Engineer: How does a small helical binder cover a stretch of leucines, alanines and isoleucines while accommodating the arginines around it? The target is a DUF2732 domain-containing protein from Enterobacterales.

Target sequence: MRNEQVKEIKIGEDDAGLLALLNETRMDERRNRAKAMAARLDSLAARIQSRQLSFAEAAELLRSEAENINNQAQELH

Starting minibinder, 69 residues: SDLEEEIAEVDEAAAKIERVLLSRAKQNAGSGGSNDEQLKTGLSALSDLRNAPIRVLRIEAERDRRRSQ

Here is the predicted structure of the unmutated complex.
Amino acid sequence: MRNEQVKEIKIGEDDAGLLALLNETRMDERRNRAKAMAARLDSLAARIQSRQLSFAEAAELLRSEAENINNQAQELH
Amino acid sequence: SDLEEEIAEVDEAAAKIERVLLSRAKQNAGSGGSNDEQLKTGLSALSDLRNAPIRVLRIEAERDRRRSQ
Repeated sequence: MRNEQVKEIKIGEDDAGLLALLNETRMDERRNRAKAMAARLDSLAARIQSRQLSFAEAAELLRSEAENINNQAQELH
Repeated sequence: SDLEEEIAEVDEAAAKIERVLLSRAKQNAGSGGSNDEQLKTGLSALSDLRNAPIRVLRIEAERDRRRSQ
């Protein structure tokens, strides 16, 4: 068997390492989405406080955002 | 787990919204009128908003799990 020449193969021939990198990338993407949603909610809190929104205005804003996120969940199915 | 950390981050942001609404209700305590019903409406909307991102994260985690099998 002449697989001893296989060590001349370039960096990245370790499939276990590539799969670990891909998994880490997927988890980073999910974490970034969670941070983006959290940032949007932080922005809503700031808008309600700084603009002195009424409870009715705040409720409409919150339900509109919930609807947007629920539409995202529907598209993932 | 990473999913629990992601959920906690979103839930902490939702808690900020709750604190803003409750602080506003406390400031308005002497106003009277229909303030209680409007606060209840706002908290109900917040509850819906709190649950929606958690659903998205759980769906994504399940899809990631299936892709790794």

Analyst: It lays two helices along the target's helices. All the structures and binding effects here come from computation, with no measurement behind them. Each variant is compared with the parent, the best binder so far.

Engineer: Binder Val20 rests against target Ile48 and Gln49, while Thr41 grazes target Ala59 and Arg63. What do Val20Thr and Thr41Lys do?

Analyst: They give a predicted loss. Both keep their neighbours, but binder Leu21 leaves target Phe55. A hydroxyl beside target Ile48 or a positive charge near Arg63 could be responsible.

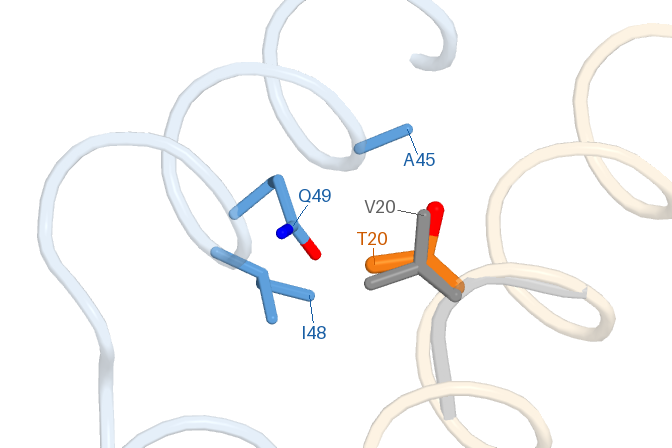
Val20Thr beside target Ile48 and Gln49, with the old side chain gray, the new one orange and target residues blue. In every panel, a dashed line is a polar contact in that particular model; the text follows the consensus of the predictions, so the two can differ.

Engineer: What about Val56Ile, where valine touches target Ala73?

Analyst: That is a predicted loss. Isoleucine also reaches target Met37, Gln72 and Leu76, but binder Leu57 and Glu60 lose packing, so the extra bulk may displace its neighbours.

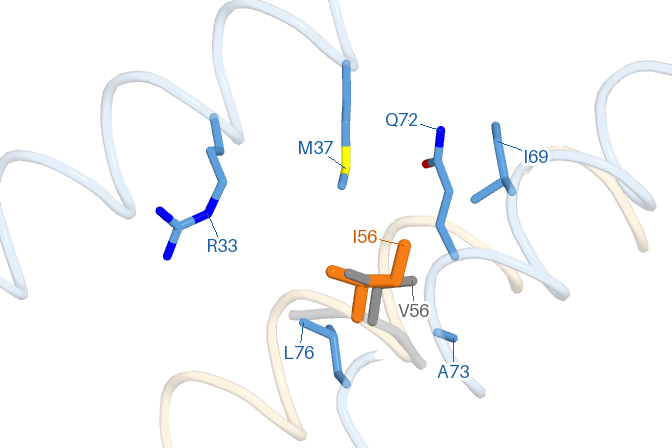
Val56Ile among target Met37, Gln72, Ala73 and Leu76.

Engineer: Binder Ser44 hydrogen-bonds to target Arg63. How does Ser44Gln fare?

Analyst: It brings a predicted loss. Glutamine finds no lasting partner, and binder Asp48 loses its salt bridge to that arginine, suggesting a disturbed polar cluster.

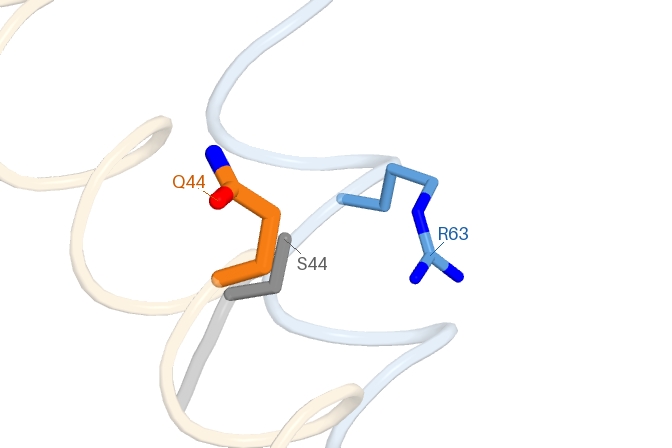
Ser44Gln near target Arg63.

Engineer: Take Ile17Trp with Val20Ala. The isoleucine sits among target Leu41, Ala45 and Leu62, the valine against Ile48 and Gln49.

Analyst: The predicted loss is large, and no reliable bound arrangement emerges. Tryptophan may be too bulky, or alanine may leave a gap.

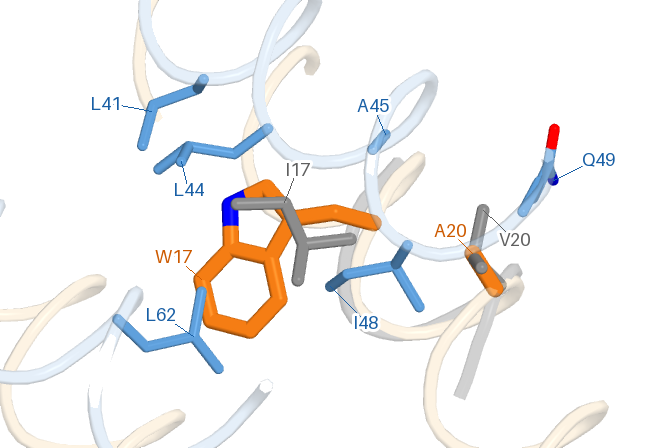
Ile17Trp and Val20Ala with target Leu41, Ala45, Ile48 and Leu62.

Engineer: And Ile17Met in that pocket, plus Leu39Val, where leucine leans on target Phe55?

Analyst: This pair produces a large predicted loss. Methionine keeps the pocket and adds target Leu44, but valine hardly reaches Phe55. Weaker cover of that ring is one plausible cause, methionine's flexibility another.

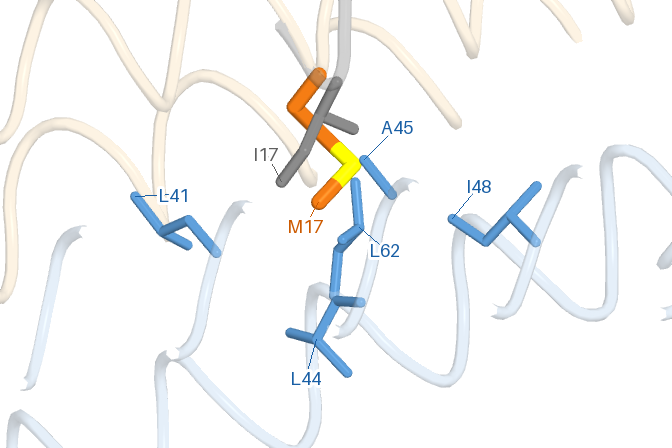
Ile17Met among target Leu41, Leu44, Ala45 and Leu62.

Engineer: Binder Leu49 contacts target Leu41, Leu62, Glu65 and Ala66. What follows from Leu49Asp?

Analyst: A large predicted loss, with no dependable placement of the binder. Burying a carboxylate among leucines, beside a glutamate, probably incurs both desolvation and repulsion.

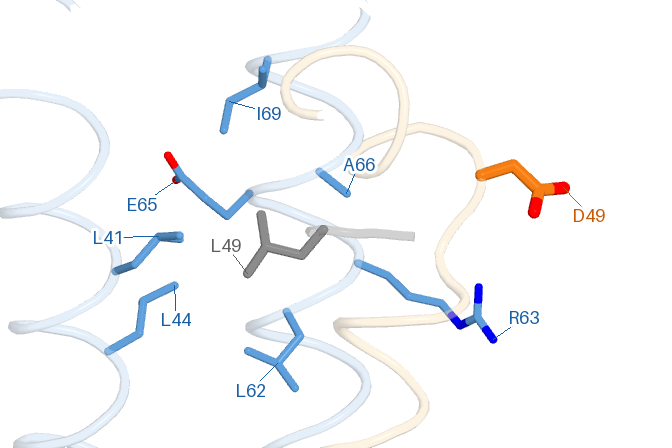
Leu49Asp overlaid on the parent's pose, near target Leu41, Leu62, Glu65 and Ala66.

Engineer: Binder Glu6 forms a salt bridge with target Arg30. Binder Arg24 touches target Phe55 and hydrogen-bonds to the backbone of Gln52 and Leu53. What about Glu6Ile with Arg24Ile?

Analyst: Together they cause a large predicted loss. The isoleucines retain some packing, but those polar links vanish and binder Leu21 leaves target Phe55. Branching near the backbone may fit poorly, though neither mutation is isolated.

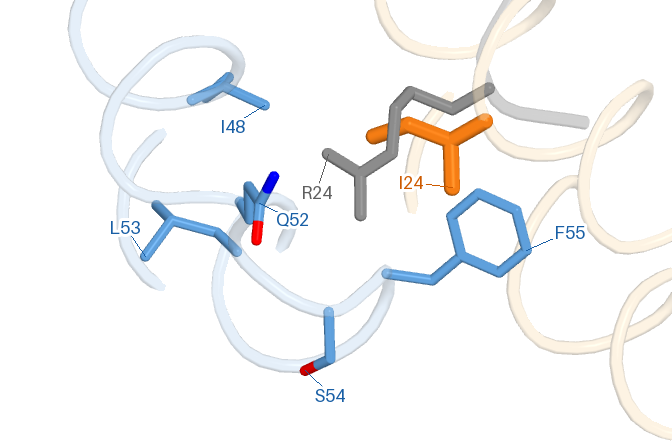
Arg24Ile beside target Gln52, Leu53 and Phe55.

Engineer: Does Asn35Ser matter? The asparagine brushes target Phe55.

Analyst: Predicted binding is about unchanged. Serine makes no persistent contact, consistent with a peripheral position.

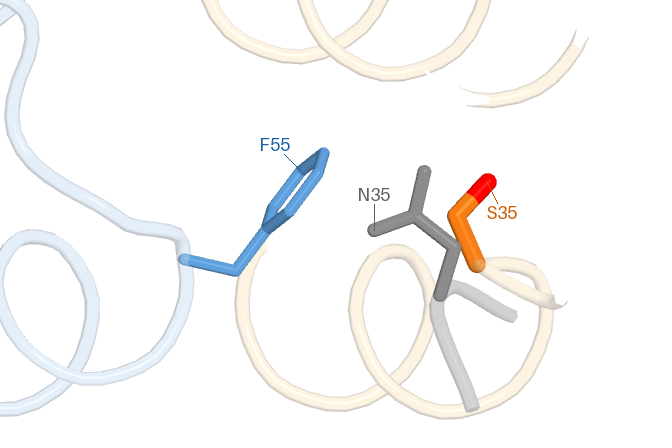
Asn35Ser near target Phe55.

Engineer: Binder Pro53 lies against target Met37 and Ile69. What does Pro53Met do?

Analyst: It yields a predicted gain and becomes the parent. Methionine keeps both contacts and reaches target Leu41, while binder Val10 and Val56 pick up target Met37. It probably fills hydrophobic space, and replacing proline may also steady the helix.

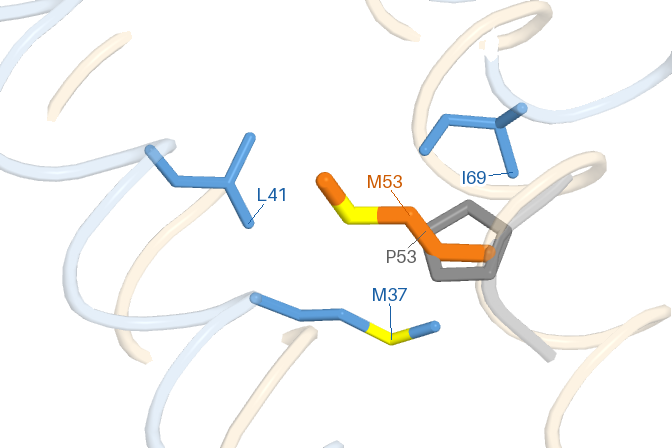
Pro53Met among target Met37, Leu41 and Ile69.

Engineer: Binder Arg24 now bonds to the backbone of target Ile48 and Leu53 and, like binder Gln38, touches target Phe55. How do Arg24Phe and Gln38Ile fare?

Analyst: They show a large predicted loss. Isoleucine holds on to target Phe55, but the new phenylalanine contacts only Ile48. A rigid ring may suit this loop edge poorly, although Gln38Ile could contribute.

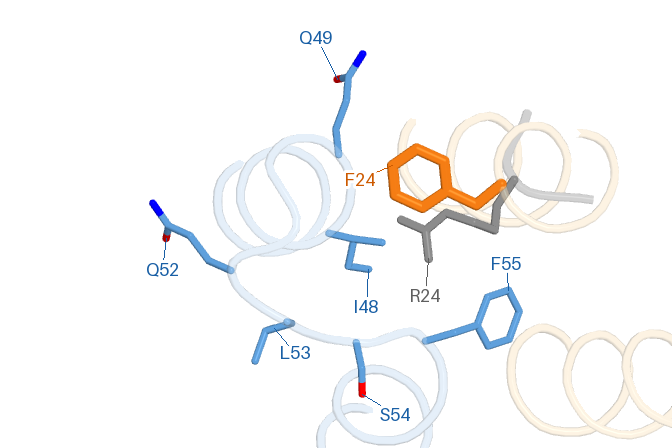
Arg24Phe beside target Ile48, Leu53 and Phe55.

Engineer: Suppose Arg24Gln comes with Met53Leu, whose methionine touches target Met37, Leu41 and Ile69?

Analyst: The result is a predicted loss. Glutamine preserves the backbone bonds and leucine keeps methionine's partners, so the contacts offer little explanation.

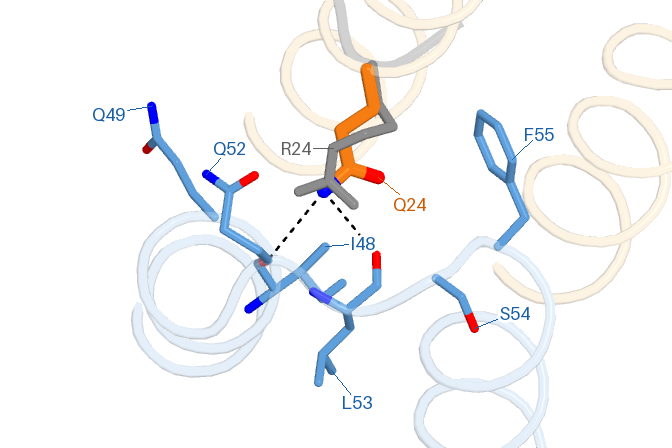
Arg24Gln beside target Ile48, Leu53 and Phe55.

Engineer: Binder Leu39 covers target Phe55, and binder Asp48 pairs with target Arg63. What about Leu39Lys and Asp48Ser?

Analyst: A large predicted loss follows. Lysine still meets the ring, while serine gives up the salt bridge and only skims target Ala66. Either the missing bridge or the new charge on a hydrophobic patch could be costly.

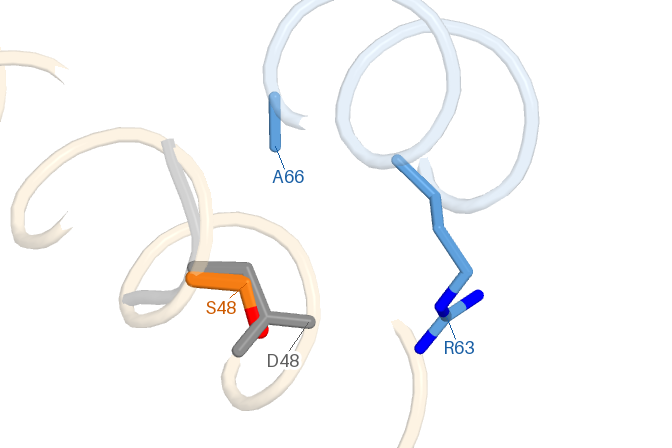
Asp48Ser near target Arg63 and Ala66.

Engineer: Consider Ile17Val, in the pocket by target Leu41, together with Arg24Met, at the backbone-bonding position.

Analyst: The prediction stays roughly level, so the parent stands. Valine keeps the pocket contacts, and methionine rests on target Phe55 without the hydrogen bonds. Both seem to preserve enough packing.

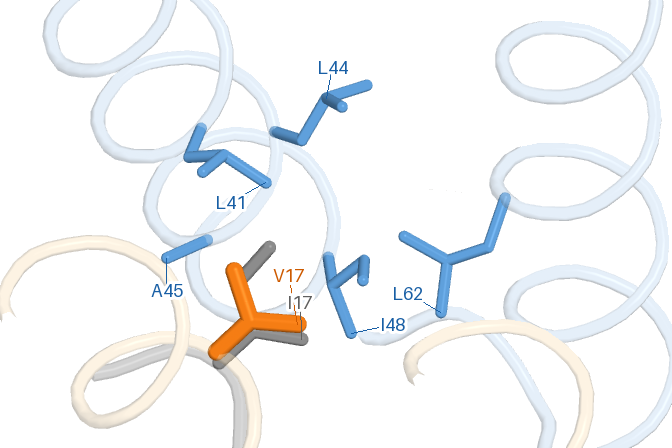
Ile17Val among target Leu41, Ala45 and Leu62.

Engineer: Binder Ala25 grazes target Phe55, and binder Arg67 lies against the like-charged target Arg26. What comes of Ala25Met with Arg67Tyr?

Analyst: There is no clear predicted change. Methionine still only grazes the ring, and tyrosine has no stable partner. Relief from repulsion may be offset by lost packing.

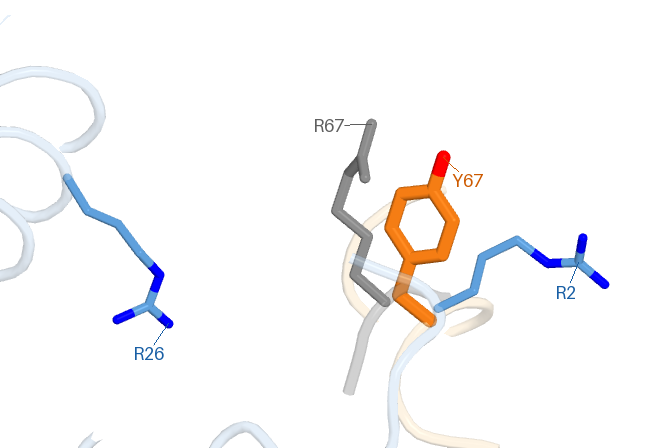
Arg67Tyr with target Arg2 and Arg26.

Engineer: What does Arg24Met do alone, given arginine's bonds to target Ile48 and Leu53?

Analyst: Predicted binding holds about steady. Methionine retains only target Phe55, which suggests those bonds are dispensable and their absence alone cannot explain the earlier losses.

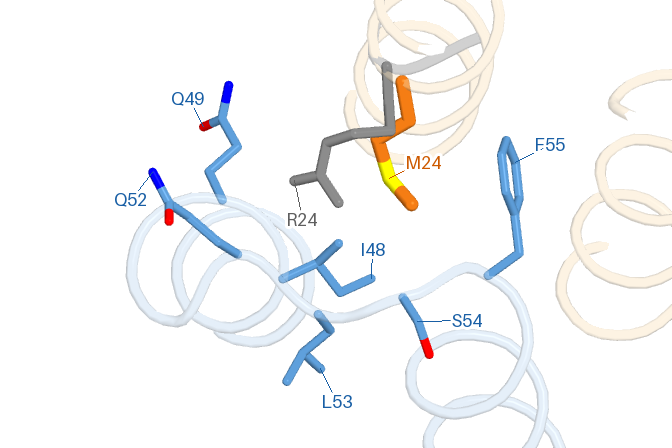
Arg24Met beside target Ile48, Leu53 and Phe55.

Engineer: And Ala52Tyr, where alanine touches target Ile69?

Analyst: It is essentially neutral in the prediction and is not kept. Tyrosine adds target Ala66 and Asn70, but binder Ser44 and Arg55 lose their hydrogen bonds, perhaps an even trade.

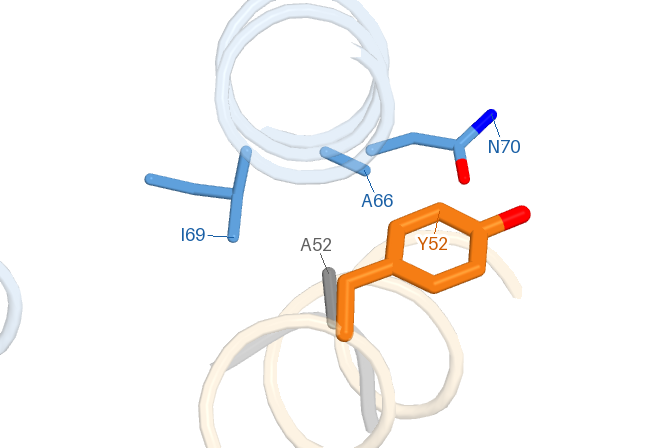
Ala52Tyr beside target Ala66, Ile69 and Asn70.

Engineer: Binder Glu6 pairs with target Arg30 and touches Ala34, while binder Leu57 meets target Ala34 and Met37. How about Glu6Arg with Leu57Phe?

Analyst: That gives a predicted gain, and both mutations join the parent. Phenylalanine keeps leucine's partners, while arginine gives up the bridge and lies against target Ala34 and the like-charged Arg31. Binder Glu9 and Ser68 gain contacts too. The ring may fill its space better, but neither mutation can be credited alone.

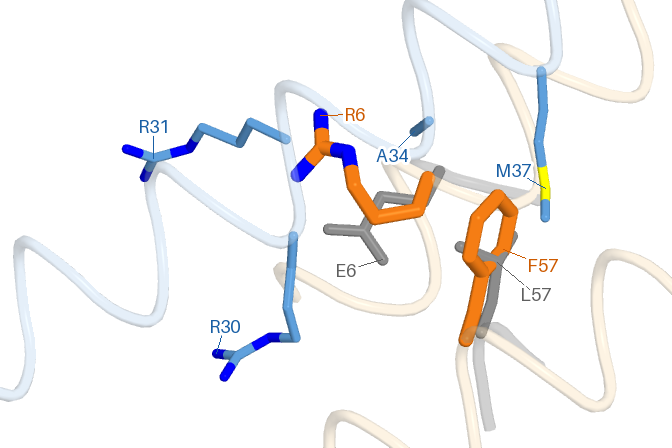
Glu6Arg and Leu57Phe near target Arg30, Arg31, Ala34 and Met37.

Engineer: What about Ala25Glu, at the fringe of target Phe55, with Glu60Gly? Binder Glu60 lies along target Arg30 and forms a salt bridge with Arg33.

Analyst: The variant suffers a large predicted loss. The new glutamate remains peripheral, and glycine holds no contact. Losing the bridge and loosening the helix are likely contributors.

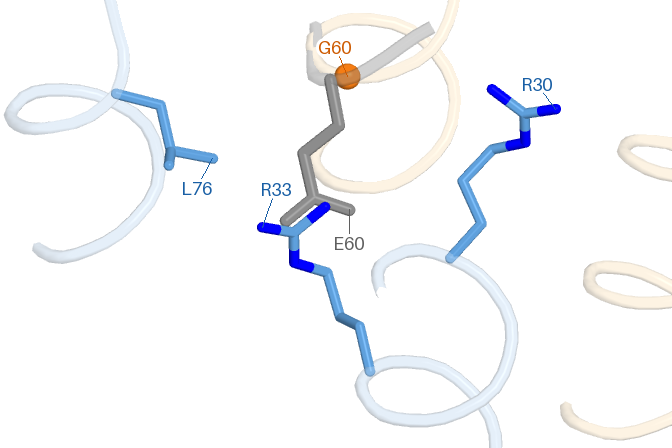
Glu60Gly near target Arg30, Arg33 and Leu76.

Engineer: Binder Gly42 lightly touches target Ala59 and Leu62, and binder Arg67 meets target Arg26. What do Gly42Leu and Arg67Ala give?

Analyst: They give a large predicted loss. Leucine reaches target Phe55, Ala58 and Ala59, while alanine nearly leaves Arg26. Binder Asp2, Glu9 and Lys16 lose contacts, so the added bulk may shift the binder's seating.

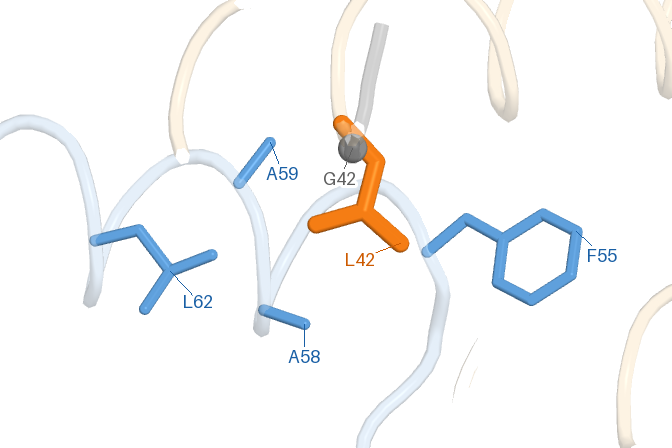
Gly42Leu among target Phe55, Ala58, Ala59 and Leu62.

Engineer: Which design is best overall?

Analyst: The one carrying Glu6Arg, Pro53Met and Leu57Phe, a large predicted gain over the start with a confidently modelled interface.

Its sequence: SDLEERIAEVDEAAAKIERVLLSRAKQNAGSGGSNDEQLKTGLSALSDLRNAMIRVFRIEAERDRRRSQ

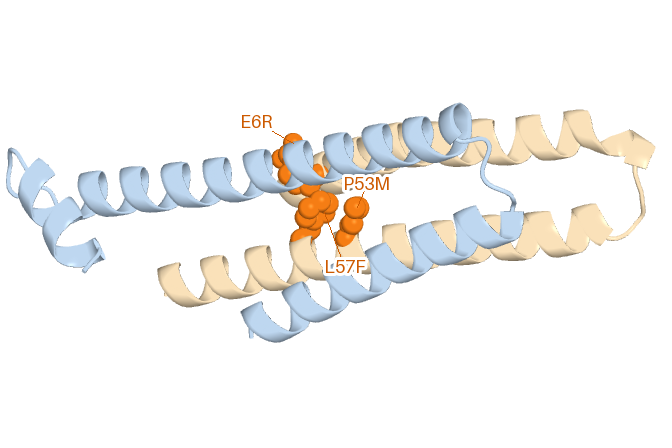
The final complex, with the target pale blue, the binder pale orange and the side chains from Glu6Arg, Pro53Met and Leu57Phe as orange spheres.

Engineer: So what does this target want from a binder?

Analyst: The predictions favor a fitted hydrophobic core, with binder Ile17, Leu49 and Met53 around target Leu41, binder Val20 against target Ile48, and binder Leu21 and Leu39 on target Phe55. Binder Phe57 by target Met37 is favored in combination with Glu6Arg. Binder position 24 accepts a long, flexible arginine or methionine. At the edge, the best design keeps acidic Glu60 and Asp64 facing target Arg33 and Arg30.

The predictions disfavor aspartate at binder position 49, isoleucine at 56 and glutamine at 44. Paired mutations also caution against bulk at 17 or 42, shortening or charging 39, and glycine at 60. Extra contacts alone do not ensure a predicted gain, especially when neighbouring residues lose theirs.